Client: The target is dihydroneopterin aldolase from Spirochaetaceae: MRGTTGFRDQEVSCIIGVRPAERQAEQPLVVDLAMEYDFSRAAARDDLADAVDYSAVARLVADHLRESRYGLLEAAAVGVASLITTSYPVVRRVIVELRKPRAMSGSAVSYVRFDTAQE

The starting binder is a nanobody, numbered sequentially along its chain: QVQLQESGGGLVQAGGSLRLSCAASGRISSTYPMGWFRQAPGKEREFVAAISYSEGGTKYVDSVKGRFTISRDNSKNTVYLEMNSLKPEDTAVYYCGAPRRPVFDIGPPENYDYWGQGTQVTVSS

Here is the predicted structure of the unmutated complex.
């Protein structure tokens, strides 16, 4: 019984980007995360211990992004996906989208999406 | 720069216990995995155990499951390997490793960039 859980619109203030100004000051990075795993135990027992705790995942992702100070969105997305995969072995697929809302002028938002299933 | 220092090795009788420690100095992200590997004389280095940030992110080689427990204390930048029910086949130099970047599999030694000097574990019959 495979299902997907996760979160949308998590904002993390961190160093992200390769430009000199970006290396000197934090900016918002917005995270959407989807995790696929077998829901059978969680659905049967209705117990948080049998589910992926997406609040704990959100904290782990924020800590990682703040500590790693990534340059490229591509590296950050792969790094987040690998972190989830190794920290939560029950998770069979991770989809990460990262958005830099202040990296482009106007209303455009630069982004990357990474999906572990298509590798 | 990251430096790793193993300790806790020694000589022990079969059935005995040892606890290995690996202290990391320098900057390692607490969200990156750390691992234990071992190399017996005349053999290639083999994976023993690894741990990621979450307690659910542990991995063990089959021959040590149920006998060895890996844990970490991020406040001390230290990883432990508690070894129980030791066998002569566990005799080896034990190495601690850490990657420089995130990895998808915490078992392969190729994914680890920093290594300690090793600590000898000898299990006598």

Consultant: The structures and outcomes here are all computed predictions, with no experimental test behind them.

Client: Can you tell me how binding shifts, if at all, with S54T in the binder's CDR2?

Consultant: It is predicted to shift upward. S54 only grazes the target's S87, and threonine, which adds a methyl group, makes no lasting contact in this candidate, so the contacts don't explain the gain. S54T joins the baseline, the best design so far.

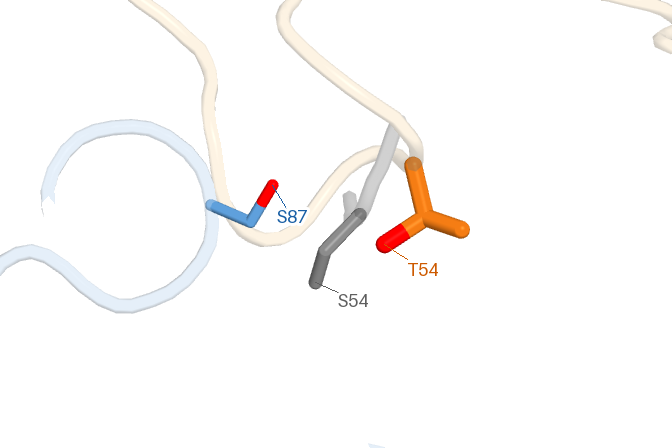
S54T beside target S87, with the old side chain gray, the new one orange and the target blue. Here and below, any dashes link polar atoms that lie close in one sampled model; the text counts only contacts that most of the models share.

Client: Would G57L in CDR2, together with V103Y in CDR3, tighten or loosen the grip?

Consultant: Loosen it greatly, by prediction. In the baseline, G57 forms a backbone-to-backbone hydrogen bond with target S87, while V103 brushes target S82 and T86. The candidate cannot be placed reliably on the target. Added bulk may crowd this helix, but either change could be responsible, and neither is kept.

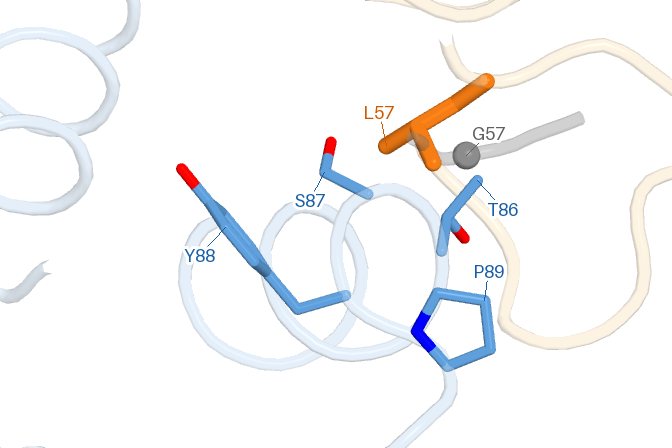
G57L with target T86, S87, Y88 and P89.

Client: Does a candidate with V103P and P109L, both in CDR3, bind more tightly than the baseline?

Consultant: Yes, it is expected to bind more tightly. P103 skims target S82 and T86 as valine does, and position 109 has no regular partner either way. Elsewhere, binder S29 settles against target E67 and binder Y53 gains a backbone hydrogen bond to target S87, although binder R27 nears the similarly positive R69 of the target. A change in loop shape may be behind this, with the credit shared until the changes are separated. Both carry forward.

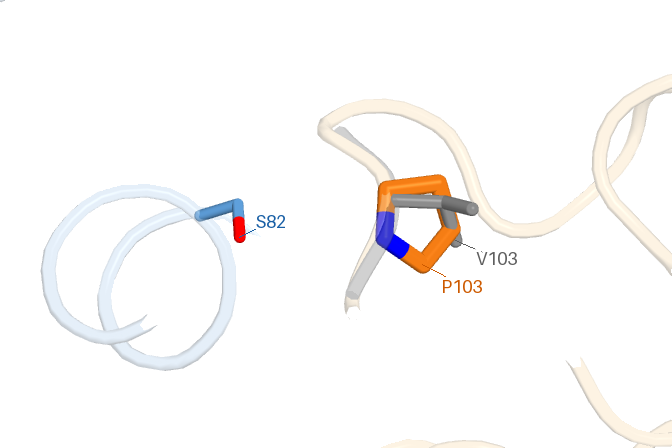
V103P next to target S82.

Client: Does the D105N candidate lose affinity?

Consultant: Yes, a lot of predicted affinity is lost. D105, in CDR3, lightly touches target T86, and asparagine lets that go. Binder F104 gains a backbone hydrogen bond to target S82 and contact with L83, but binder S52 loses its hydrogen bonds to target T86 and S87, as Y53 does to S87. Asparagine is similar in size but neutral, so the charge may help position the loops. D105 stays.

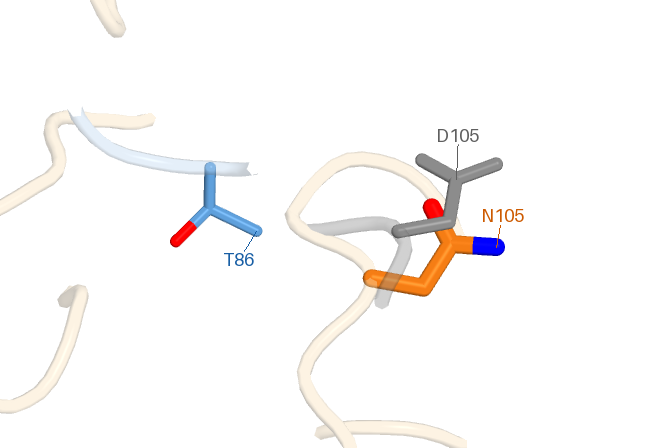
D105N next to target T86.

Client: Is S52T in CDR2, paired with I106W in CDR3, a gain-of-affinity change?

Consultant: No, it sharply reduces modelled affinity. In the baseline, S52 hydrogen-bonds to target T86 and S87, and I106 rests on T86. The candidate has no dependable bound arrangement. Enlarging both neighbours of T86 may overfill the space, though this pair can't show how much each contributes. The baseline stands.

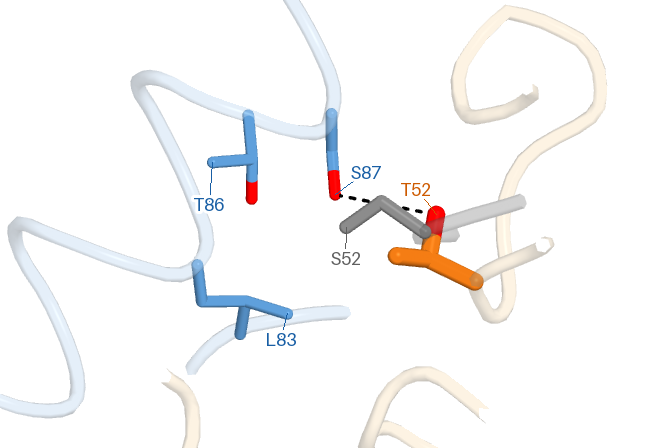
S52T with target L83, T86 and S87.

Client: How does binding shift, if at all, with Y32M in CDR1?

Consultant: It shifts upward in the predictions. Y32 lies against target H64, whereas the slimmer, flexible methionine has no persistent target contact. Binder R27 also moves clear of target R69, which may ease repulsion, but the contacts at position 32 don't account for the gain. Y32M enters the baseline.

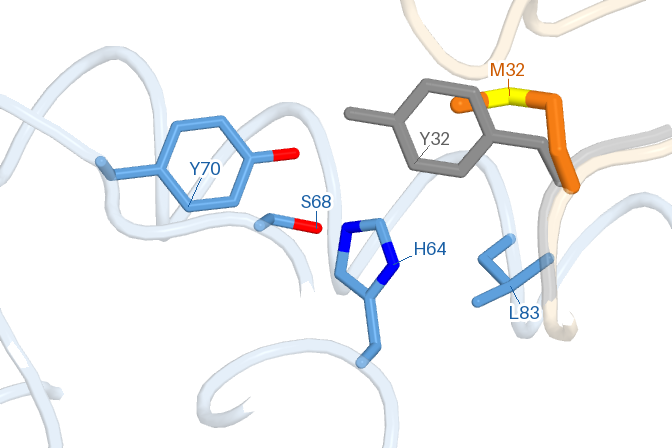
Y32M with target H64, S68, Y70 and L83.

Client: Would D105Y tighten or loosen the grip?

Consultant: Loosen it, and by a wide computed margin. Tyrosine trades a light touch on target T86 for packing against S82, and binder P102 gains contact with target Y70, A75 and V78. Yet binder S52 and Y53 lose the same hydrogen bonds as with D105N. That shared loss suggests aspartate indirectly supports CDR2, and it remains.

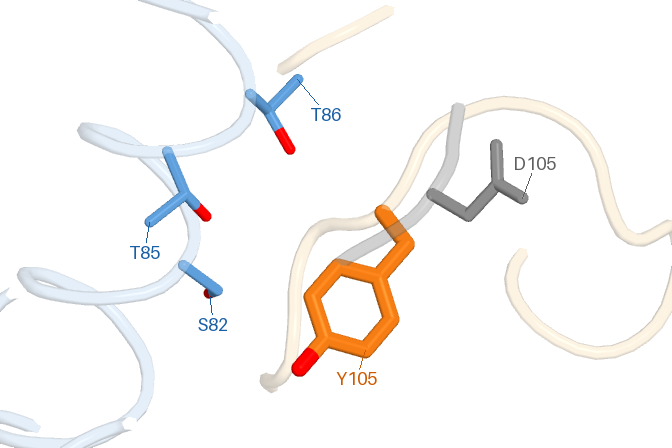
D105Y with target S82, T85 and T86.

Client: Does a candidate with R101Y and P102T in CDR3 bind more tightly than the baseline?

Consultant: No, far less tightly, the predictions say. R101 has no stable target contact, but P102 nestles against target H64, G79 and L83, and its backbone hydrogen-bonds to S82. No trustworthy placement emerges for the candidate. Losing the rigid proline ring is a plausible cause, although R101Y may contribute. Both changes are dropped.

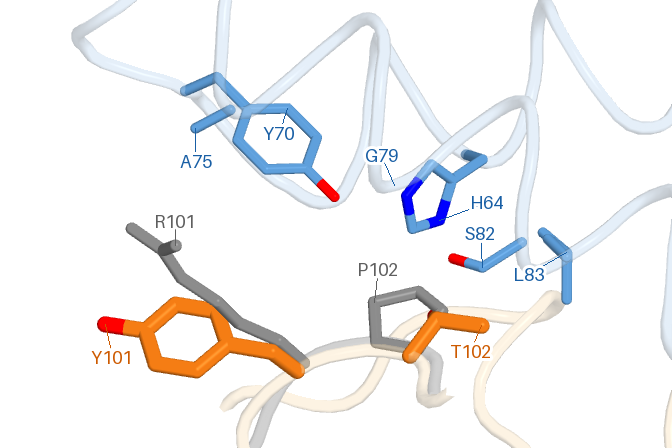
R101Y and P102T laid onto the earlier design's pose, with target H64, Y70, A75, G79, S82 and L83.

Client: Does combining T31S in CDR1 with F104L in CDR3 cost affinity?

Consultant: Yes, computed affinity falls steeply. Serine keeps T31's hydrogen bond to target H64, but exchanges packing against L60, D63 and H64 for L83. F104 spreads over target V78, A81, S82, T85, F114 and T116, while leucine reaches only S82. Binder P102 also loses its hydrogen bond to S82. The smaller side chains probably fill their sites less well, though their effects aren't separated here. The baseline is unchanged.

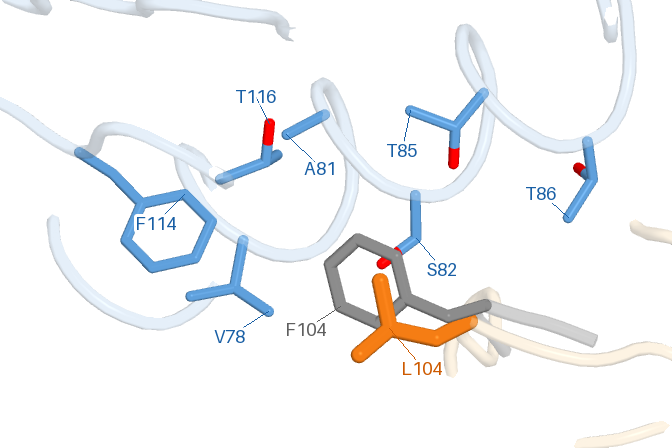
F104L with target V78, A81, S82, T85, T86, F114 and T116.

Client: Is S30K in CDR1 a gain-of-affinity substitution?

Consultant: No, predicted affinity is about unchanged. S30 hydrogen-bonds to target E67 through both backbone and side chain, and lysine keeps only the backbone link. Despite the opposite charges, no salt bridge appears, and binder R27 again approaches target R69. The serine hydroxyl seems dispensable, but with no gain, S30 stays.

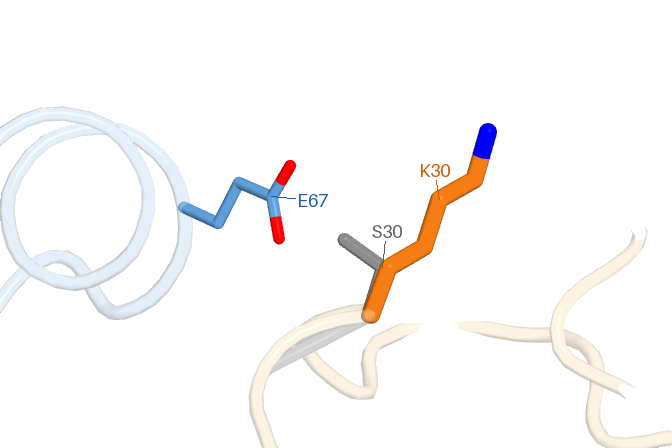
S30K next to target E67.

Client: Can you tell me how binding shifts with P102Y?

Consultant: It is predicted to shift far downward. Tyrosine lies against target S82, L83 and T86, giving up proline's contacts with H64 and G79 and the backbone hydrogen bond to S82. Binder F104 loses target T85 and T116, and binder Y53 loses its bond to S87. The large ring probably displaces the loop from a spot suited to compact proline, which is retained.

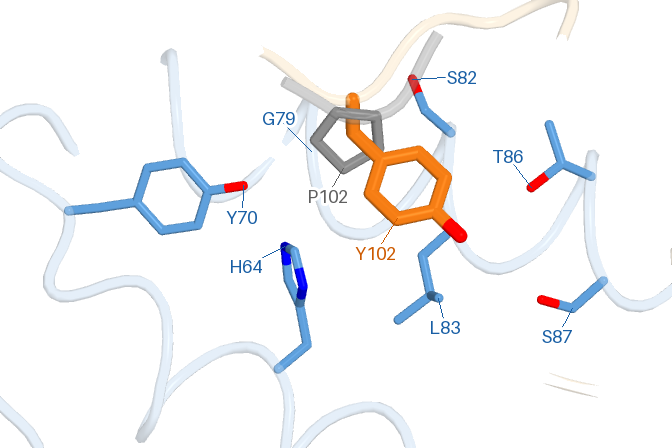
P102Y with target H64, Y70, G79, S82, L83, T86 and S87.

Client: Would F104N tighten or loosen the grip?

Consultant: Loosen it, according to the predictions. Small, polar asparagine only brushes target S82 and T86, abandoning the patch around V78, A81 and F114 that phenylalanine covers. Binder P102's hydrogen bond to S82 disappears too. This largely nonpolar patch seems to suit a broad hydrophobic ring, and F104 stays.

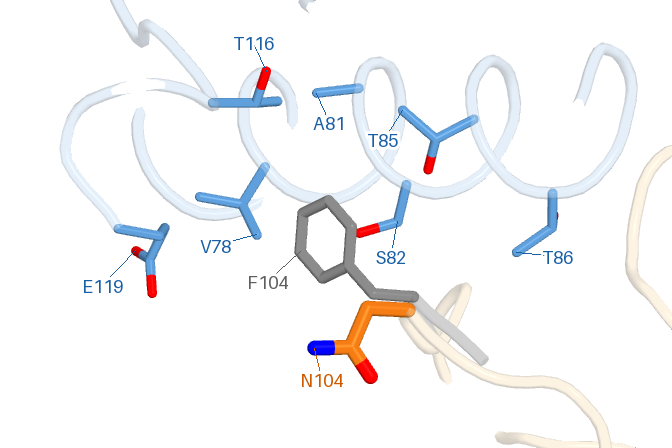
F104N with target V78, A81, S82, T85, T86, T116 and E119.

Client: Does the G57S candidate bind more tightly than the baseline?

Consultant: No, it is expected to bind less tightly. In the current baseline, G57 just skirts target T86, S87 and P89. Serine presses against S87 and hydrogen-bonds to its backbone, and binder T54 also gains packing there. However, binder Y53 loses its bond to S87, F104 loses target A81, and R27 nears target R69. Even a small side chain may disturb the surrounding fit, so the baseline keeps glycine.

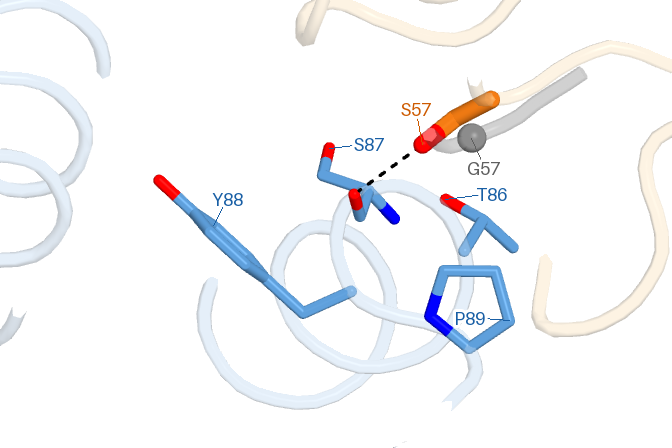
G57S with target T86, S87, Y88 and P89.

Client: Does the candidate with S52T alone lose affinity?

Consultant: Yes, modelled affinity is lost. Threonine still sits against target T86 and S87 but no longer hydrogen-bonds to them. Binder Y53's bond to S87 also goes, and R27 moves near target R69. The extra methyl may stop the hydroxyl from pointing at its partners. The change is set aside.

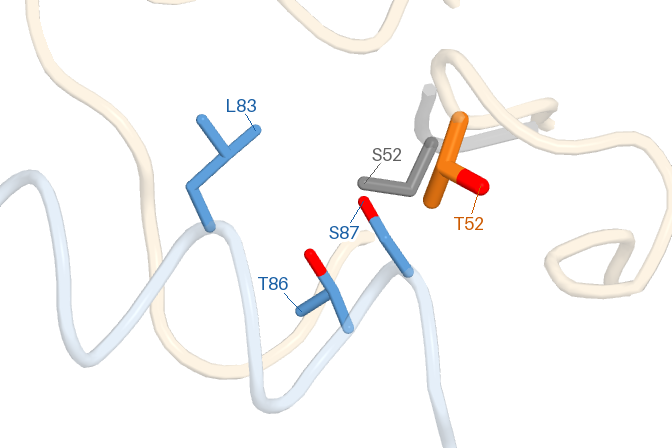
S52T beside target L83, T86 and S87.

Client: Is S52G a gain-of-affinity substitution?

Consultant: No, it greatly reduces predicted affinity. Glycine gives up serine's hydrogen bonds and packing with target T86 and S87, leaving a faint touch on S87, while binder R27 again nears target R69. Threonine's milder loss suggests that packing matters here as well as hydrogen bonding. S52 remains.

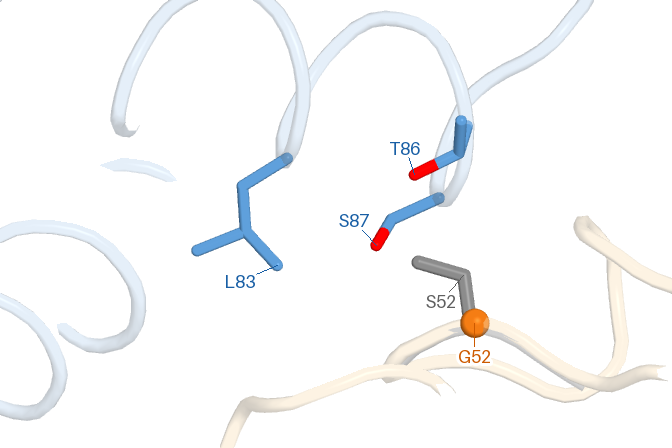
S52G with target L83, T86 and S87.

Client: Which design comes out best overall?

Consultant: The one carrying Y32M, S54T, V103P and P109L, which is predicted to bind far better than the start and has a confidently modelled interface: QVQLQESGGGLVQAGGSLRLSCAASGRISSTMPMGWFRQAPGKEREFVAAISYTEGGTKYVDSVKGRFTISRDNSKNTVYLEMNSLKPEDTAVYYCGAPRRPPFDIGPLENYDYWGQGTQVTVSS

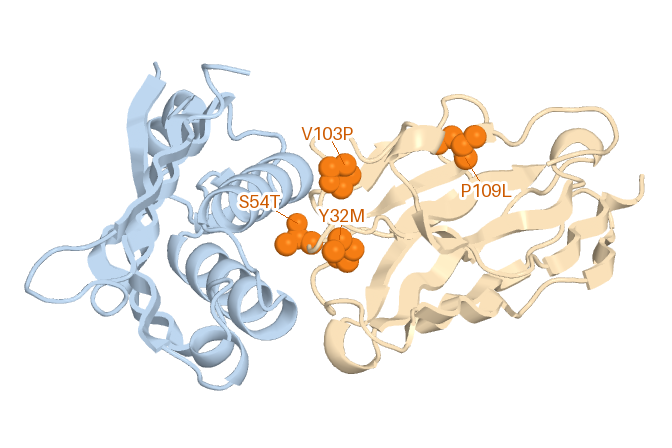
The whole final complex, with the target pale blue, the binder pale orange and side chains that differ from the start as orange spheres.

Client: What does this target want from a binder?

Consultant: The predictions favor a close fit along its helices. In CDR3, that means a broad aromatic side chain at 104 over the target's V78, A81 and F114 patch, and a compact proline at 102 against target H64, G79 and L83. Binder I106 rests on target T86.

In CDR2, they favor serine at 52, hydrogen-bonding to target T86 and S87, and glycine at 57. Binder Y53 contacts target L60 and bonds through its backbone to S87. In the final design, binder T54 also bonds to the backbone of S87 and lies against target Y88. In CDR1, T31 engages target H64, P33 meets target L83, and S29 and S30 hydrogen-bond to target E67, with lysine tolerated at 30.

Residues with little direct contact count too: the predictions prefer aspartate at 105, methionine at 32, and P103 together with L109. They argue against shrinking 104, enlarging 57 or 102, resizing 52 or neutralizing 105. New local contacts tend not to pay when they cost CDR2 its hydrogen bonds to target T86 and S87.